User: What chemical problem does this site on a bacterial YdhG-like domain-containing protein pose for a 65-residue minibinder?

Target: MQSNAKNVTDYLEEVPAERKAALTQLHNLCCILLTSFEESMQYGGPCYSRDGEVEVGFASQKNFIGLYILRTDVMNAHRDLLKVKGVSVGKGCIRYSKPEKIDFKVVEMMLKATQESRGVIC

Starting binder: QNEESELKSEAEFIMMAFMIFDSMGGNNKEALEEVKQYLKQMGGSEEAVEEFMEMFESEFAEEDD

A model of the two together, with the target as the first chain:
Amino acid sequence: MQSNAKNVTDYLEEVPAERKAALTQLHNLCCILLTSFEESMQYGGPCYSRDGEVEVGFASQKNFIGLYILRTDVMNAHRDLLKVKGVSVGKGCIRYSKPEKIDFKVVEMMLKATQESRGVIC
Amino acid sequence: QNEESELKSEAEFIMMAFMIFDSMGGNNKEALEEVKQYLKQMGGSEEAVEEFMEMFESEFAEEDD
Repeated sequence: MQSNAKNVTDYLEEVPAERKAALTQLHNLCCILLTSFEESMQYGGPCYSRDGEVEVGFASQKNFIGLYILRTDVMNAHRDLLKVKGVSVGKGCIRYSKPEKIDFKVVEMMLKATQESRGVIC
Repeated sequence: QNEESELKSEAEFIMMAFMIFDSMGGNNKEALEEVKQYLKQMGGSEEAVEEFMEMFESEFAEEDD
């Protein structure tokens, strides 16, 4: 869903109640792990940019929770861990059918890898 | 001043395309056309937009659960 929220805290108040805990955890992990990044609301969802380049985003979308990781080395290294029922994995997008499908251990690994990555953007 | 009005990075176009396409429910022709129009409206070159759309159609439209 495209959001007009001015910051991520306001955004998290808009999301469906059943997704709020999971999206709050995504937000916490991004804040804790993406220490070189600037947080902003862009394109209707939370985004994280380093040196003016957006690399990570997430959103409560109409039919799923989207997590967007644009460093291709990060996605390639974790793709097999993400290929489970209820999770669709593209080149730079991960689509979770339900909040309980999110494996936060894998998310933590990917965000740690993103912080250190200088790989090609998707 | 010219930074935002003239050019967007490849990463910005890709993130914008993901967010727009998925906001429409994903994986349908109307969503693909809306993404194309938004990318052009936000300053994407025709070549960059077409390359992204070709990749998107061949890879994302075929991936279901």

Advisor: The binder has to cover strands rich in glycine, aliphatic and aromatic residues while accommodating the charges around them. Its first helix lays M15, F18 and M19 around target Y68, and its D22 forms a salt bridge with target R95. All structures and binding changes here come from computational prediction, not experiment.

User: Each round builds on the parent sequence, the best design so far. What does E63M do?

Advisor: It is predicted to be neutral, so the parent stays. In the binder's tail loop, E63 only grazes target S88, V89 and G90, and methionine finds no lasting partner.

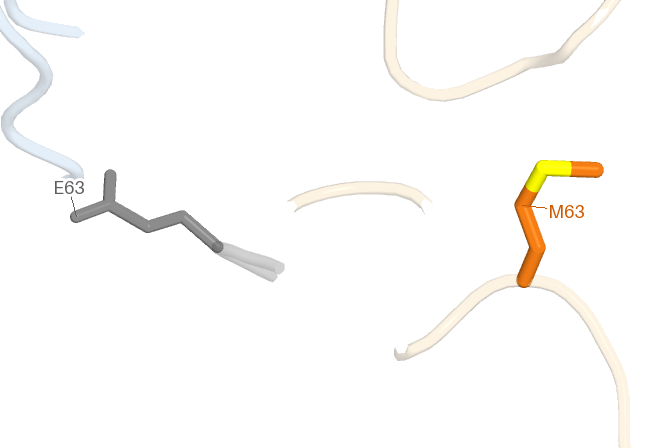
Close-up of E63M, with the old side chain gray and the new one orange; target residues, blue in close-ups, are too distant to appear. Each close-up shows one of several predicted models, with close polar atoms joined by dashes; the discussion ignores those that don't recur across predictions.

User: And M55D?

Advisor: The ranking is about the same, and the substitution is dropped. M55, in the binder's third helix, rests against target K91. Aspartate gives up that contact without forming a salt bridge, which suggests the packing contributes little.

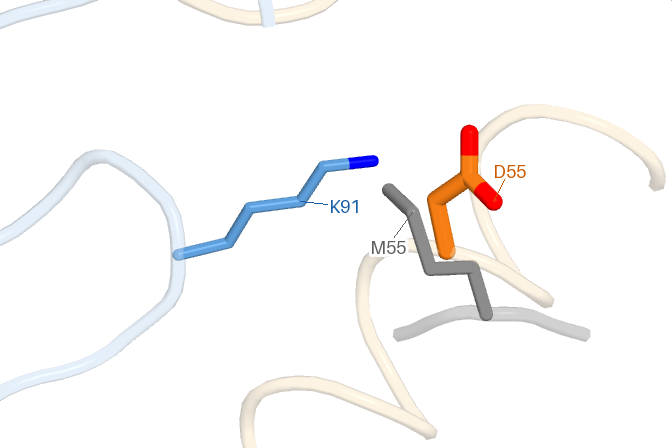
M55D beside target K91.

User: What about E62V?

Advisor: Predicted affinity increases greatly, making this the parent sequence. In the binder's tail, E62 has no stable contact, while valine brushes target G90 and R95. Binder E12 replaces M15 against target Y43, and binder A11 and I14 lose some packing. Removing a charge from an acidic tail may help, but the contacts hardly explain so large a gain.

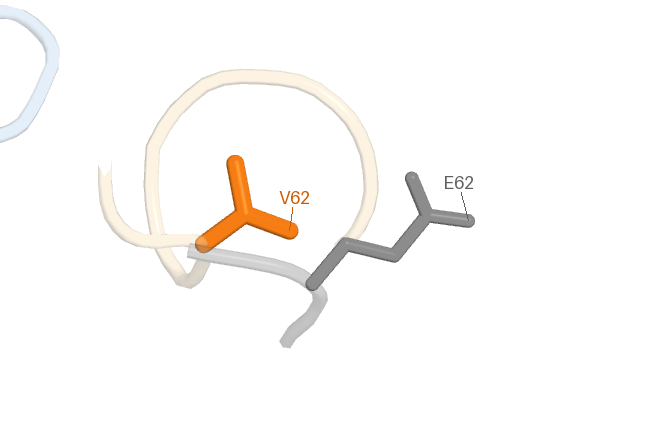
E62V, with the old binder overlaid on the new pose.

User: How does D64F fare?

Advisor: It ranks lower, so aspartate stays. Binder D64 lightly touches target K83 and V89, whereas phenylalanine lies against target F64, G86, V87, S88, R95 and S97. Broader contact need not mean a better design.

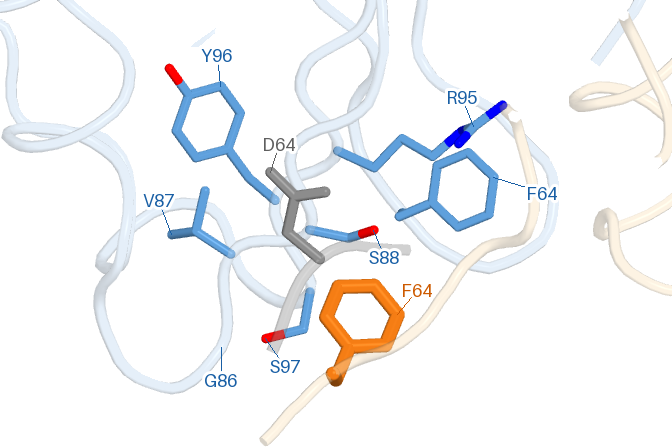
D64F with target residues including F64, S88 and R95.

User: What happens with I20F/E59D?

Advisor: The pair is predicted to be strongly deleterious and is discarded. Binder position 20 skims target Q2 either way. Binder E59 has a salt bridge to target K91; the shorter aspartate instead packs against G90 and K91 and hydrogen-bonds to the lysine's backbone. Binder F60 also leaves that lysine. The lost bridge may matter, but neither substitution is isolated.

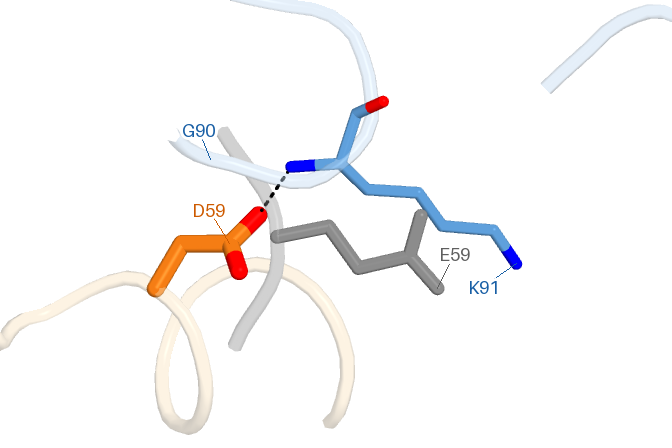
E59D with target G90 and K91.

User: And G25N?

Advisor: Predicted affinity decreases sharply, so glycine remains. Binder G25 sits in a loop just touching target K62, N63 and F64, and asparagine holds none of these contacts. Binder M15 and M19 also lose some packing. Glycine may permit a backbone shape that helps seat the first helix.

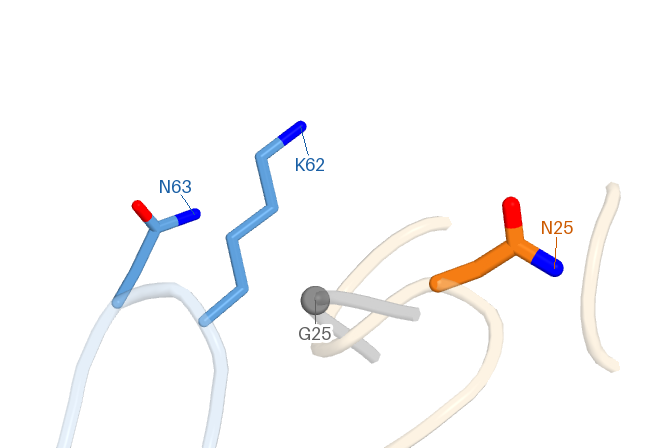
G25N near target K62 and N63.

User: What does F60L/E63Y do?

Advisor: It ranks far lower and is set aside. Binder F60, in the third helix, lies against target K91, while leucine merely grazes target R95. Binder E63 hydrogen-bonds to target S88 in this parent, and tyrosine keeps only a faint contact. Either loss could contribute.

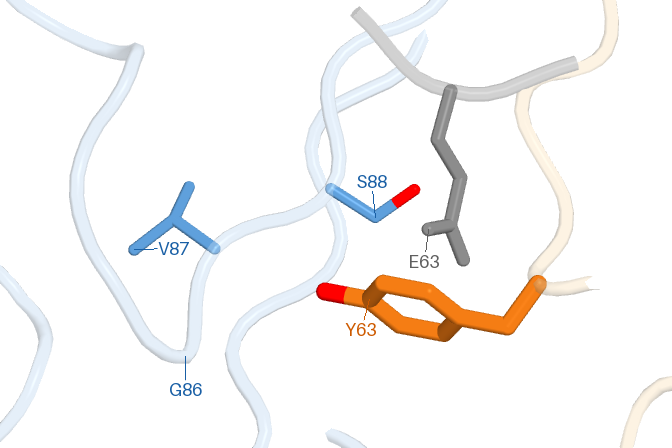
E63Y with target G86, V87 and S88.

User: How about M19V?

Advisor: This is predicted to be highly deleterious, and methionine stays. Binder M19 reaches across target Y43, G45, G57, A59 and Y68. With valine, the binder cannot be placed reliably, so there are no new contacts to interpret. A short, branched side chain probably cannot fill the space above those small target residues.

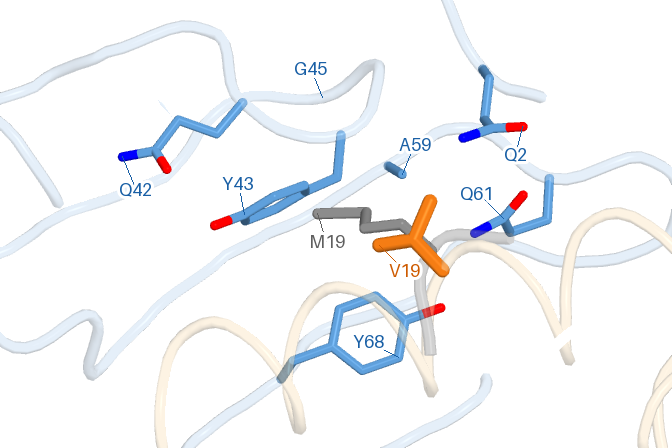
M19V among target residues including Y43, G45, A59 and Y68.

User: What comes of F21Y/E63M?

Advisor: The pair ranks higher, and both join E62V in the parent sequence. Binder position 21, in the first helix, grazes target R95 with either ring. Binder position 63 trades its hydrogen bond to target S88 for packing against target F64 and R95, surfaces that suit a flexible, nonpolar side chain. Yet E63M alone is neutral in the starting design, so the gain could reflect F21Y, the E62V background or the combination.

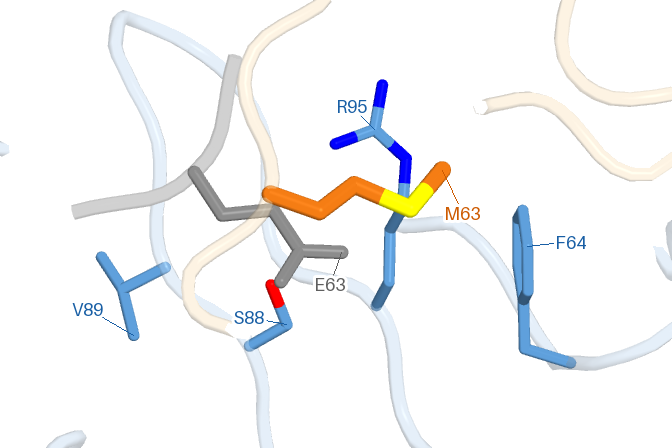
E63M with target F64, S88, V89 and R95.

User: And F18Y/E59D?

Advisor: Predicted affinity decreases greatly, and neither is kept. Binder F18 contacts target Y68, G92 and C93; tyrosine adds target L70 and a hydrogen bond to the G92 backbone. Binder D59 loses the glutamate's salt bridge to target K91 and finds no replacement. This round cannot separate the two effects.

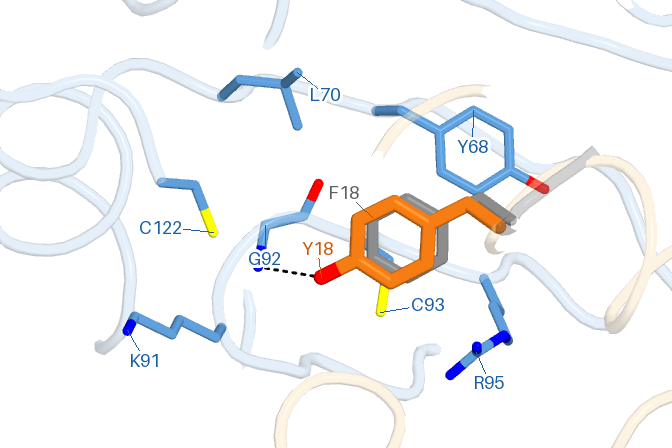
F18Y with target residues including Y68, L70, G92 and C93.

User: What about A61W?

Advisor: It ranks much lower, leaving the parent unchanged. In the binder's tail, A61 scarcely reaches target R95, while tryptophan presses against target F64, S88 and R95. Meanwhile binder S9 loses its hydrogen bond to target E53, and binder M15 and M19 lose target C47 and A59, respectively. The bulky ring may shift the main helix.

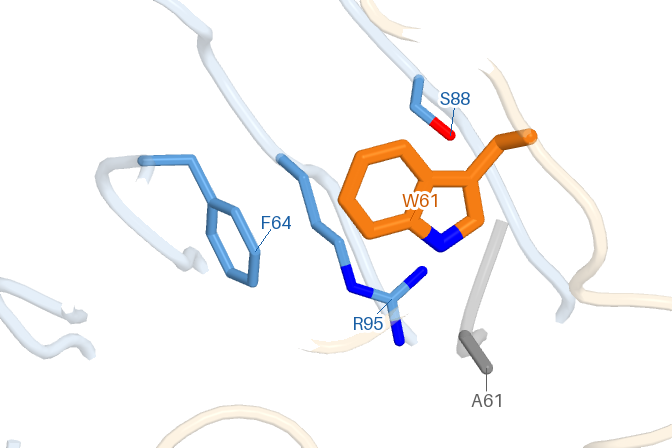
A61W with target F64, S88 and R95.

User: How does A11D/F60V compare?

Advisor: It is predicted to be strongly deleterious and is dropped. Binder A11, in the first helix, sits lightly against target E53, V54, L70, I121 and C122. Aspartate packs against I121 but brings a negative charge near E53. Binder V60 loses the ring's contact with target K91. Repulsion and lost packing are both plausible causes.

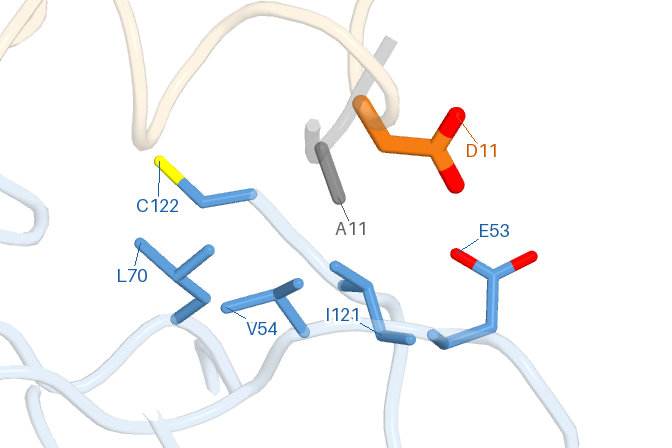
A11D with target E53, V54, L70, I121 and C122.

User: And A11S/F60L?

Advisor: This also ranks far below the parent and is not kept. Unlike alanine, binder S11 hydrogen-bonds to target E53 and the V54 backbone, but binder E12 loses its hold on target Y43. Binder L60 again exchanges target K91 for a glancing contact with R95. Every pair replacing F60 fares poorly, which implicates the ring without isolating it.

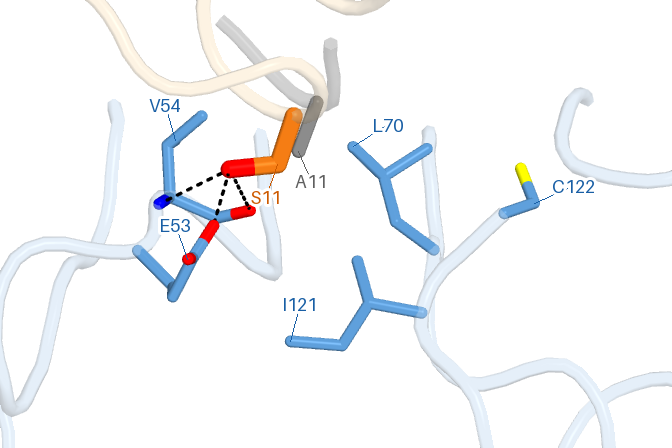
A11S with target residues including E53 and V54.

User: What does I20Y do?

Advisor: Predicted affinity decreases steeply, so isoleucine stays. Either side chain at this first-helix position only skims target Q2. Elsewhere, binder D64 loses a backbone hydrogen bond with target S88, though other contacts appear. The contacts offer no clear explanation.

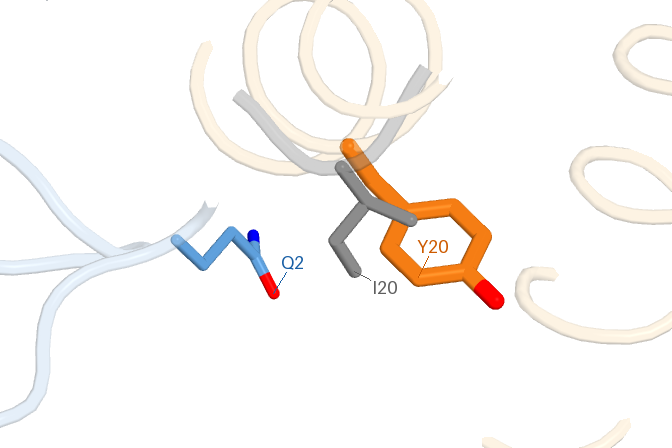
I20Y beside target Q2.

User: What about F18Y alone?

Advisor: It is predicted to be highly deleterious even without E59D, and phenylalanine is retained. The tyrosine again adds target L70 and a hydrogen bond to the G92 backbone, but target K91 loses its salt bridge with binder E59 and its packing with binder F60. Accommodating the hydroxyl may cost more than the new bond returns.

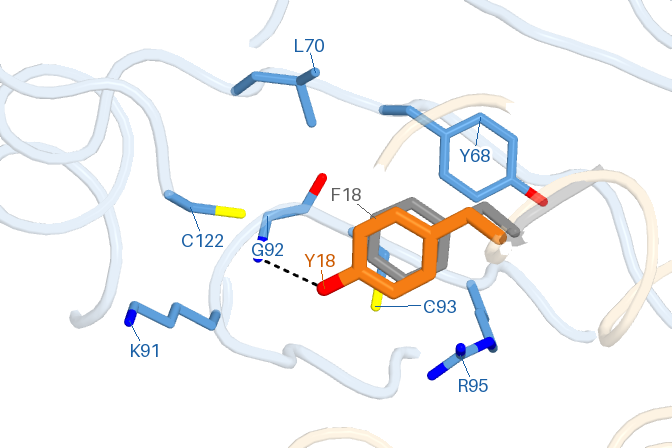
F18Y with target residues including L70, K91 and G92.

User: And V62Y?

Advisor: It is predicted to be beneficial and enters the parent sequence. Valine grazes target G90 and R95, and tyrosine only G90. Nearby, binder N27 gains a hydrogen bond to target R95, and binder M63 moves from target F64 to S88 and V89, while binder D22 and D64 give up some contact. The benefit may be indirect, through a rearranged tail.

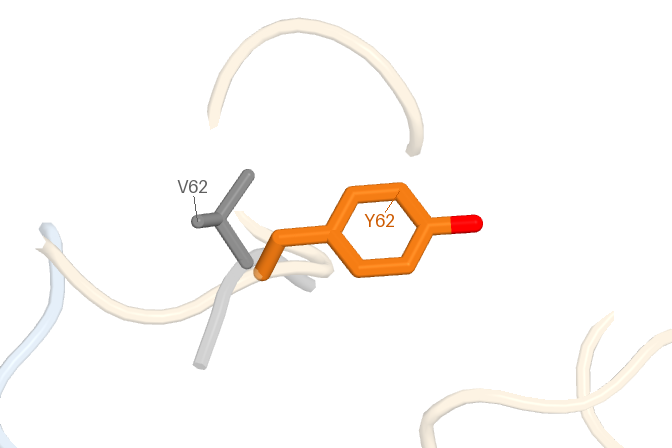
V62Y, with the old binder superimposed on the new pose.

User: Which design is best overall?

Advisor: The one carrying F21Y/E62Y/E63M, which ranks far above the start and has a confidently predicted interface.

Its sequence: QNEESELKSEAEFIMMAFMIYDSMGGNNKEALEEVKQYLKQMGGSEEAVEEFMEMFESEFAYMDD

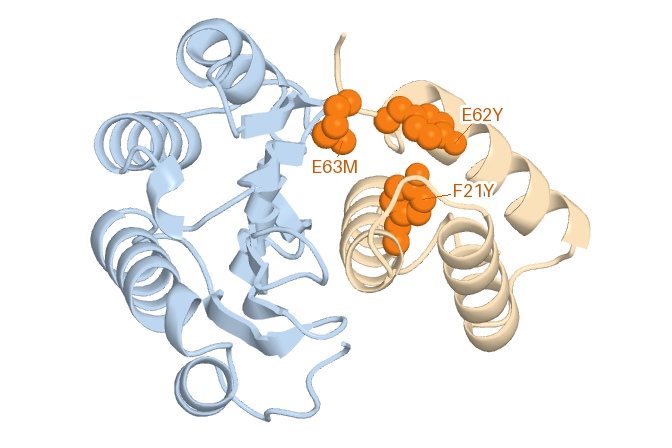
The final complex, with the target pale blue, the binder pale orange and the side chains of F21Y/E62Y/E63M as orange spheres.

User: What does this target want from a binder?

Advisor: The predictions favor a helix with a nonpolar face against the strands: a long methionine at binder position 19, phenylalanine rather than tyrosine at 18, and glycine just past the helix at 25. Binder M15 adds broad packing and D22 bonds to target Y68 and R95, though neither is varied here.

At the edge, they favor keeping binder E59 and F60 against target K91, and alanine at binder position 11, although that evidence comes from paired substitutions. In the binder's tail, position 62 prefers tyrosine to valine and valine to glutamate, and methionine at 63 is favored together with Y21. Binder D64 ends up in a salt bridge with target R79.

The predictions disfavor large aromatics at binder positions 20, 61 and 64, and possibly an acid near target E53. They also caution against adding a hydrogen bond or extra packing at the expense of existing contacts on the main helix or around target K91.